# Recognizing a strand and its neighbouring loops on a DUF3515 protein

A protein surface that mixes exposed backbone with hydrophobic side chains poses two problems at once. A partner must cover the nonpolar groups, and it must compensate the polar ones for the water it displaces. The target here, a DUF3515 domain-containing protein, presented such a surface, assembled from a strand, several loops and a helical segment.

Target sequence: MHHRPRLIALAGLLAGAGTLSACSSSVDVSVADKASSPWCAKAAAQWPTTVSGEKSREVSVKSPTVHAWGDPAIIARCGVTSPGATSRQCFGVSGVDWVGTTLSDGMSFVTYGREPAIEVLVPKDYSPEPLVLGAFTKAASAIPQGPHRCSA

Starting minibinder, 86 residues: SEVEKQYNIMLKEIKKILKGEATEEDYQILLEAAKKIIHHKDFEKIVGKLFRDAIKELGITDFVGLQAAVEAYAKLMRDLKEAAKQ

Computed backbone of the complex, before any changes:
Amino acid sequence: MHHRPRLIALAGLLAGAGTLSACSSSVDVSVADKASSPWCAKAAAQWPTTVSGEKSREVSVKSPTVHAWGDPAIIARCGVTSPGATSRQCFGVSGVDWVGTTLSDGMSFVTYGREPAIEVLVPKDYSPEPLVLGAFTKAASAIPQGPHRCSA
Amino acid sequence: SEVEKQYNIMLKEIKKILKGEATEEDYQILLEAAKKIIHHKDFEKIVGKLFRDAIKELGITDFVGLQAAVEAYAKLMRDLKEAAKQ
Repeated sequence: MHHRPRLIALAGLLAGAGTLSACSSSVDVSVADKASSPWCAKAAAQWPTTVSGEKSREVSVKSPTVHAWGDPAIIARCGVTSPGATSRQCFGVSGVDWVGTTLSDGMSFVTYGREPAIEVLVPKDYSPEPLVLGAFTKAASAIPQGPHRCSA
Repeated sequence: SEVEKQYNIMLKEIKKILKGEATEEDYQILLEAAKKIIHHKDFEKIVGKLFRDAIKELGITDFVGLQAAVEAYAKLMRDLKEAAKQ
């Protein structure tokens, strides 16, 4: 066996992380209700390597359908319910439609007209938050477009 | 520095794009400037900052104006990734 026991790494990491790190930890997030859809497996295979120059980071769940980048974290989840009527702000990026919702600490974007939907949570630190959406075009495009689009 | 020089060229061209005043030639100037620094370790953050700076300087806050910026940024990043395969 040329691998060292992971027990040493776990114990050392807990103690060491408290002493030297910026207290960086995994992002607390949950798996979406429709994450088991085969479409989410296809979408997750297309998660971008970087978002706004930010690298991937660990999340609190073991599912390829949830991914995070940077600090503060940009978080993507596949498997949320597609939004209904277009009473919210809706616009397209590279052929993928998104509905945006303003939050106190950033914005939430959910794909429109594709089921299941992809949700992207963007902290206000990345303002204007919609700039990140182009990075998700390949992932979102893996899920078929239905008949509903944002109004032009 | 080379990065600073290309940054200023790119910022000028991005502002033209966001104002709807850019020609295809302006876009090619932007693309060529970006290619000169494409191997920088922070390249993607630099380009993102360029767009954020341009949006801020032009006072773009409405959804329609941001859509144009988001589309331009997505197009540029796509074109650069394709070029980086050279």

The binder met this site with its third and fourth helices. Each candidate was made from the best design up to that point, called the parent sequence, and compared with it. All structures and outcomes were computed rather than measured.

## A74Q

Binder A74, on helix 4, lay in glancing contact with target V93, S94 and G134. In the A74Q variant, predicted recognition of the target was far poorer than in the parent sequence. No reliable bound arrangement emerged, possibly because glutamine needed more room than the methyl group it replaced.

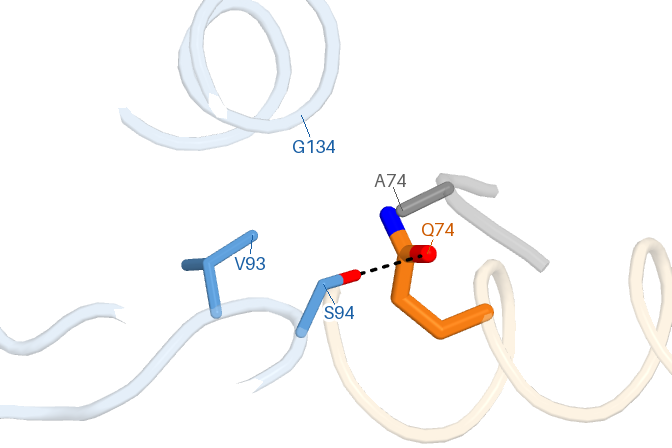
A74Q beside target V93, S94 and G134, with the old side chain in gray, the new one in orange and target residues in blue. Dashes in these pictures mark polar contacts in a single prediction; only those that persist from model to model count as bonds in the text.

## F63H

Binder F63, on helix 4, rested against target Q89, C90 and F91. The computed affinity of the F63H variant came out far ahead, and it became the parent sequence. Histidine kept these contacts and added a hydrogen bond to the C90 backbone, while binder Q67 gained packing against target G92. A flat ring bearing polar nitrogens apparently suited the exposed strand.

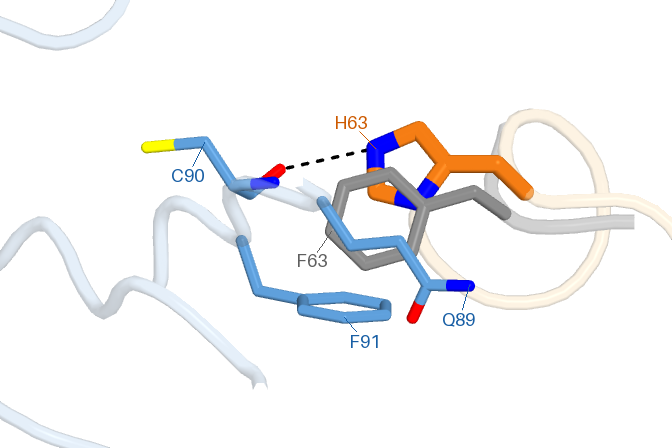
F63H with target Q89, C90 and F91.

## R52N and K81R

Binder R52, on helix 3, lay against target S127 and P128, whereas K81, on helix 4, had no lasting contact. Together, R52N and K81R amounted to a large predicted setback. The complex could not be modelled with confidence. Losing arginine's reach to the loop was a plausible cause, but neither replacement was tried alone.

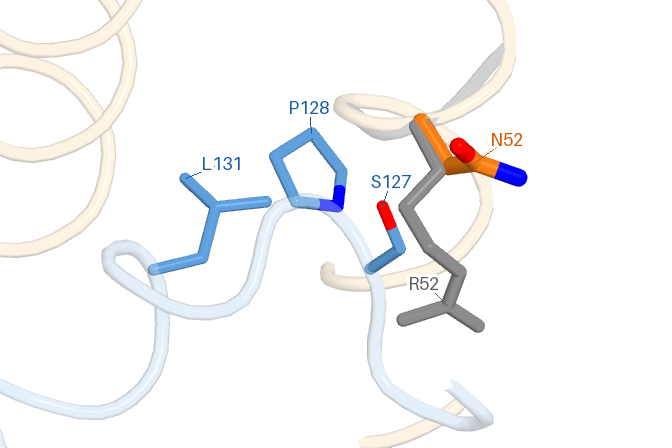
R52N laid onto the parent's pose, with target S127, P128 and L131.

## F43I and V70A

Binder F43, on helix 3, made no persistent target contact, while V70, on helix 4, touched target V93, P130 and L131. The affinity prediction for F43I with V70A was an improvement, and both were carried forward. A70 retained P130 and L131, and I43 stayed out of the interface. The smaller residue at 70 may have let the helix settle more comfortably, although an effect of F43I could not be excluded.

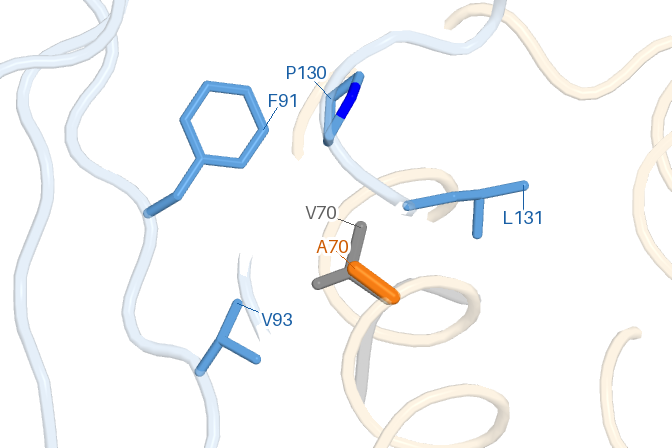
V70A with target F91, V93, P130 and L131.

## I55L and E71H

Binder I55, on helix 3, touched target P128 and L131. E71, on helix 4, met target V93 and hydrogen-bonded to the S94 backbone. The variant with I55L and E71H was expected to bind far less tightly than the parent sequence. Leucine lost L131, and histidine kept V93 but bonded to the target G92 backbone instead. Either change could have been costly.

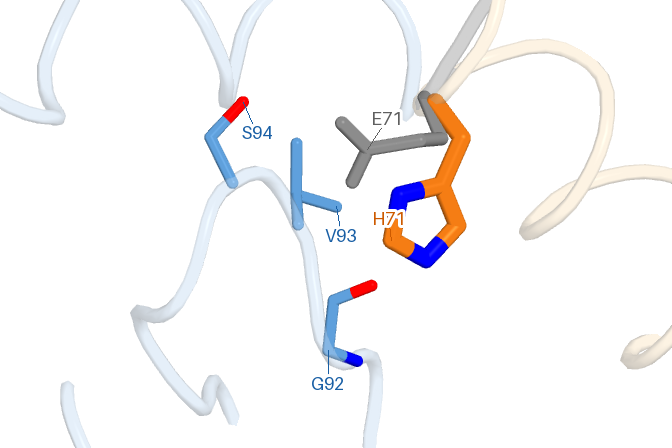
E71H with target G92, V93 and S94.

## H63E

Binder H63 covered target Q89, C90 and F91 and bonded to the C90 backbone. When H63E was modelled, it appeared to impair binding. Glutamate preserved the hydrogen bond but no longer packed against C90, suggesting that the ring's shape mattered alongside its polarity.

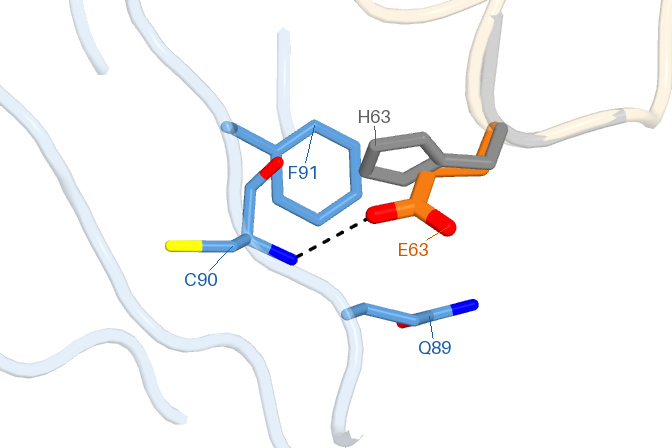
H63E with target Q89, C90 and F91.

## H63F and E71K

Binder H63 and E71 held backbone hydrogen bonds at either end of the target strand, to C90 and S94. With H63F and E71K, predicted recognition was far poorer than in the parent sequence. Phenylalanine packed without bonding, and lysine only grazed target G92 and V93. Undoing F63H might alone have explained the decline, so the cost of lysine remained uncertain.

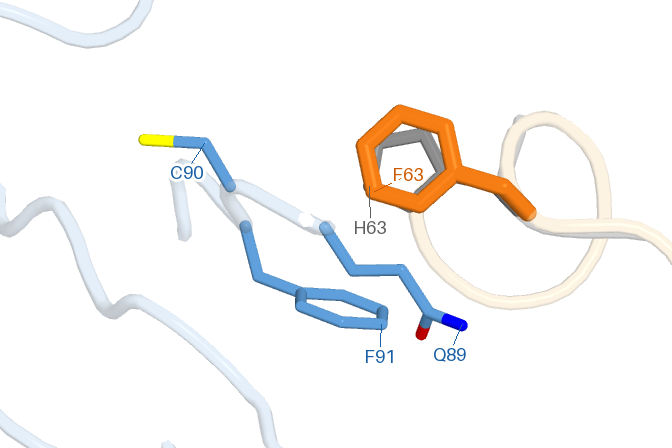
H63F with target Q89, C90 and F91.

## E44R

Binder E44, on helix 3, hydrogen-bonded to target T50 and the backbone of S52 and G53, nestling against that loop. The computed affinity of the E44R variant came out far behind the parent's. Arginine kept only packing against G53. The loop probably required a hydrogen-bond acceptor, which a guanidinium group could not supply.

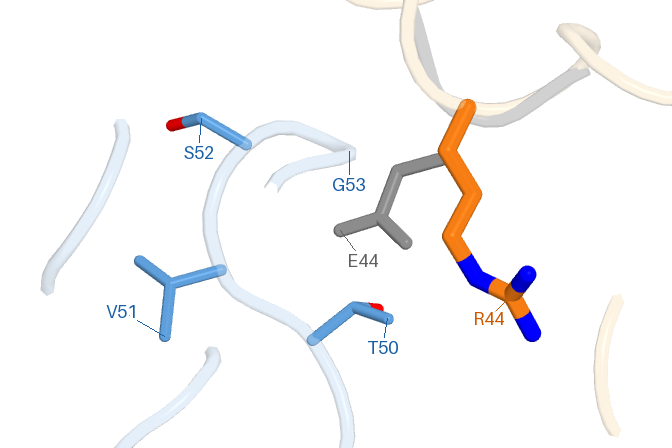
E44R with target T50, V51, S52 and G53.

## A70Q

Binder A70 sat against P130 and L131 in the target's helical segment. In summary, A70Q was a large predicted setback. No dependable pose was obtained, and a longer, polar side chain presumably fitted poorly into this close hydrophobic contact.

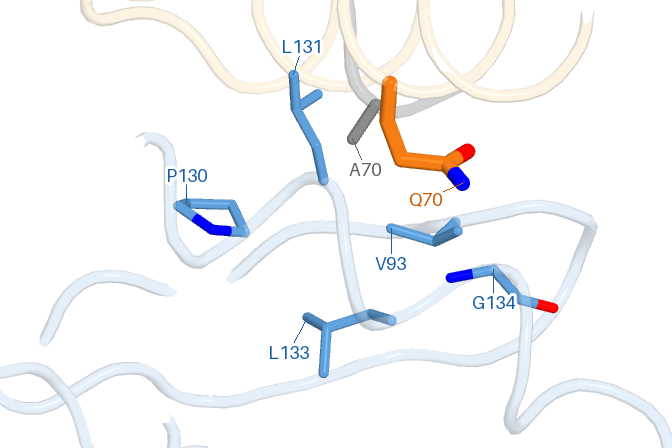
A70Q with target V93, P130, L131, L133 and G134.

## E71W

Binder E71 combined packing against target V93 with a bond to the S94 backbone. For E71W, predicted affinity showed a steep decline from the parent sequence. The binder's placement became uncertain. The bulky indole was probably unable to reproduce glutamate's polar contact.

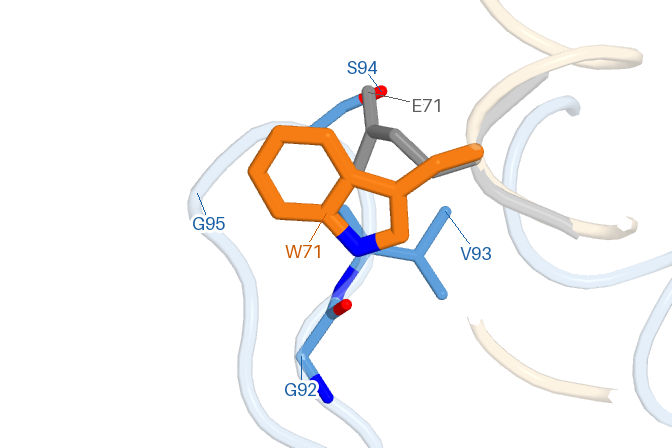
E71W laid onto the parent's pose, with target G92, V93, S94 and G95.

## E71H

Binder E71, the partner of target V93 and S94, was next replaced by histidine alone. This candidate was expected to bind less tightly than the parent sequence. Histidine merely brushed both residues, and binder R78 lost its own hydrogen bond to S94, so glutamate may have supported a small polar network. The decline was milder than with I55L included, implying that leucine had carried its own cost.

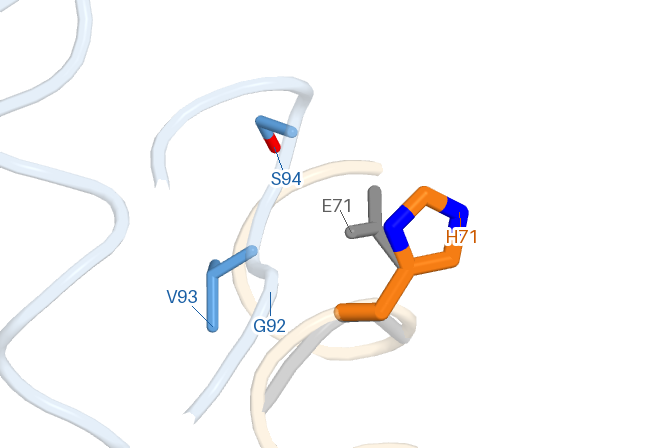
E71H with target G92, V93 and S94.

## E44Q

The carboxylate of binder E44 engaged target T50, S52 and G53. The nearly isosteric replacement E44Q appeared in the model to impair binding. Glutamine kept the T50 bond and G53 packing but lost the backbone bonds and S52 contact. A charged group with two accepting oxygens seemed to match the loop better than an amide.

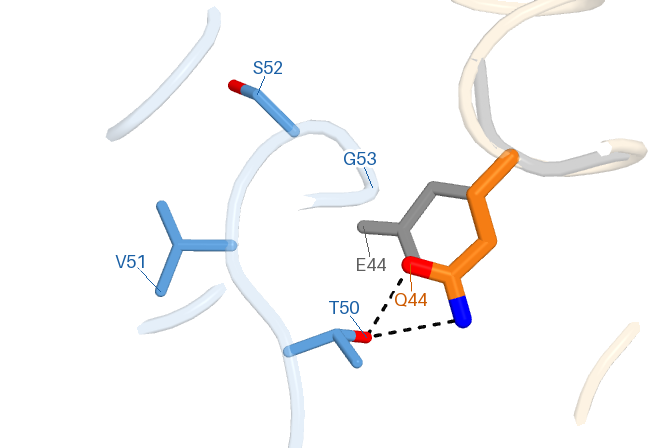
E44Q with target T50, V51, S52 and G53.

## H63N and R78W

Binder H63 packed along target Q89 to F91, while R78, further along helix 4, bonded to target S94. In the variant with H63N and R78W, predicted recognition was poorer than in the parent sequence. Asparagine lost both packing and bonding to target C90, and tryptophan exchanged the S94 bond for contact with target K138. Either loss could have been responsible.

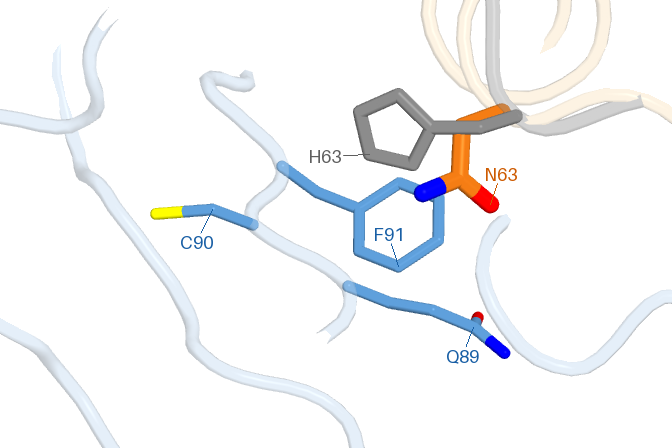
H63N with target Q89, C90 and F91.

## K45R and Q67D

Binder K45, on helix 3, touched target G53 and formed a salt bridge with E54. Binder Q67, on helix 4, lay over target F91 and G92 and bonded to the G92 backbone. With K45R and Q67D, computed affinity came out far behind the parent's. No trustworthy pose resulted. Since arginine conserved the charge, the shorter, anionic aspartate was the likelier cause, though it was not tested separately.

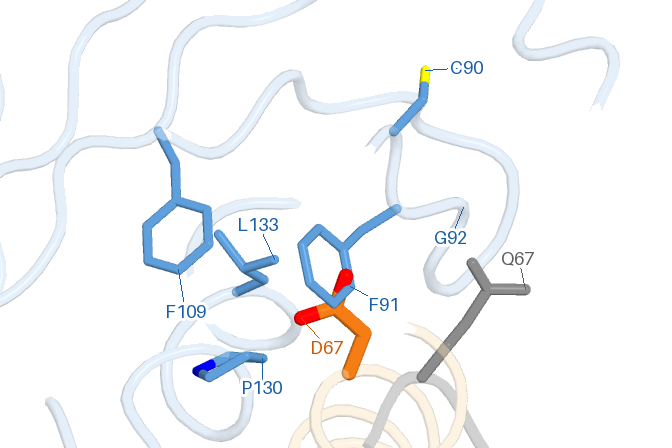
Q67D laid onto the parent's pose, with target C90, F91, G92, F109, P130 and L133.

## A70F

Binder A70 offered target P130 and L131 only a methyl group. The prediction for A70F was a large setback. This candidate also lacked a well-defined bound position. Because polar glutamine and nonpolar phenylalanine fared alike, size was the probable constraint.

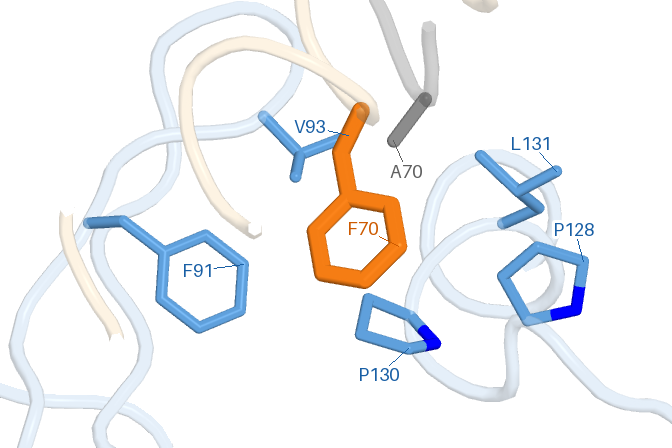
A70F with target F91, V93, P128, P130 and L131.

## I55V

Binder I55 spanned target P128 and L131. Predicted affinity for I55V declined from that of the parent sequence. Valine, like leucine earlier, touched only P128. Reaching L131 apparently took both isoleucine's length and its branching pattern.

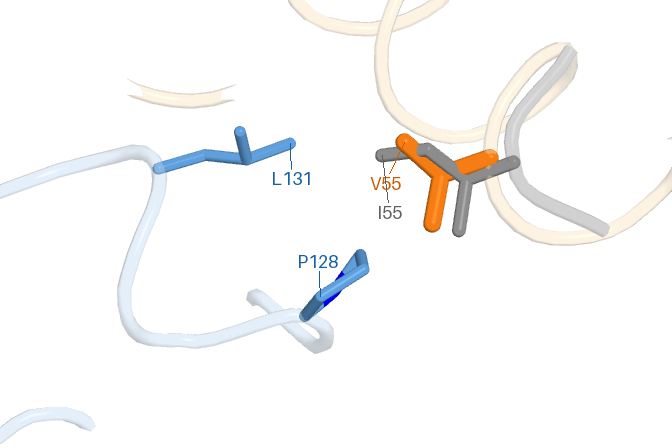
I55V with target P128 and L131.

## G48V

Binder G48, on helix 3 between E44 and R52, had no stable target contact. The G48V variant was expected to bind more tightly than the parent sequence and was retained. Valine packed against target S52, while binder R52 gained target Y126 and gave up P128. Filling a gap probably helped, and replacing glycine may also have steadied the helix.

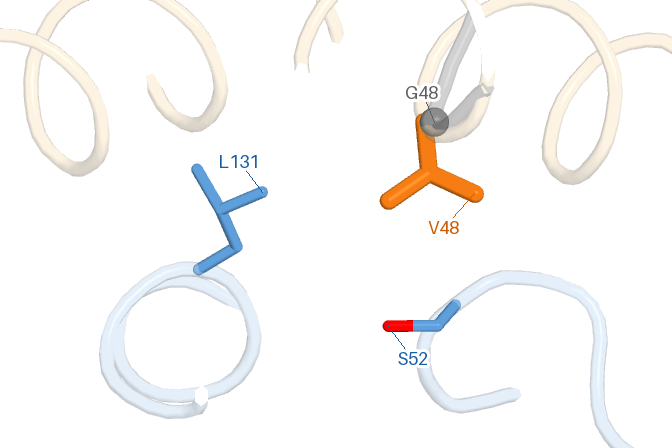
G48V with target S52 and L131.

## What the site asked of a binder

The best design carried F43I, G48V, F63H and V70A, and its predicted binding ranked far above that of the start.

Final sequence: SEVEKQYNIMLKEIKKILKGEATEEDYQILLEAAKKIIHHKDIEKIVVKLFRDAIKELGITDHVGLQAAAEAYAKLMRDLKEAAKQ

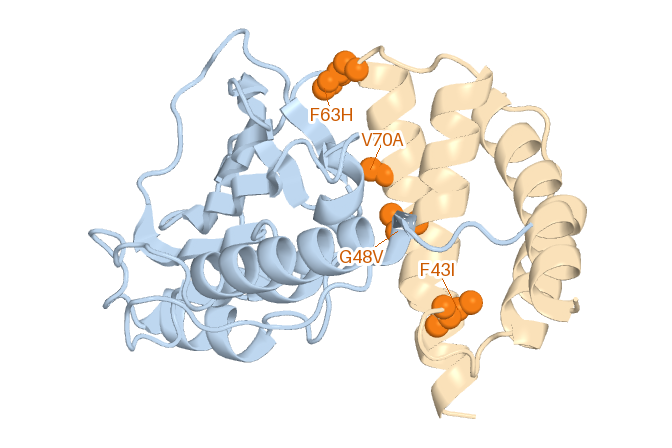
The final complex, with the target in pale blue, the binder in pale orange and side chains that differ from the start as orange spheres.

The predictions favored polar side chains that engaged the target's backbone. Binder position 44 did best with glutamate at the T50 to G53 loop, position 63 with histidine that both covered and bonded to C90, and position 71 with glutamate at S94. Binder Q67 bonded to target G92, K45 paired with target E54 and R78 bonded to target S94, although none of these was varied alone.

At the hydrophobic patch of target P128, P130 and L131, the predictions favored close fit: isoleucine at binder position 55 and a small residue at 70, alongside the unvaried L66 and Y73. Valine at binder position 48 extended the packing to target S52, and binder R52 rested on target Y126.

The changes to avoid, by the same predictions, were added bulk at binder positions 70 and 74, neutral or positive substitutes for the glutamates at 44 and 71, and even conservative replacements that surrendered a backbone hydrogen bond or contact with target L131.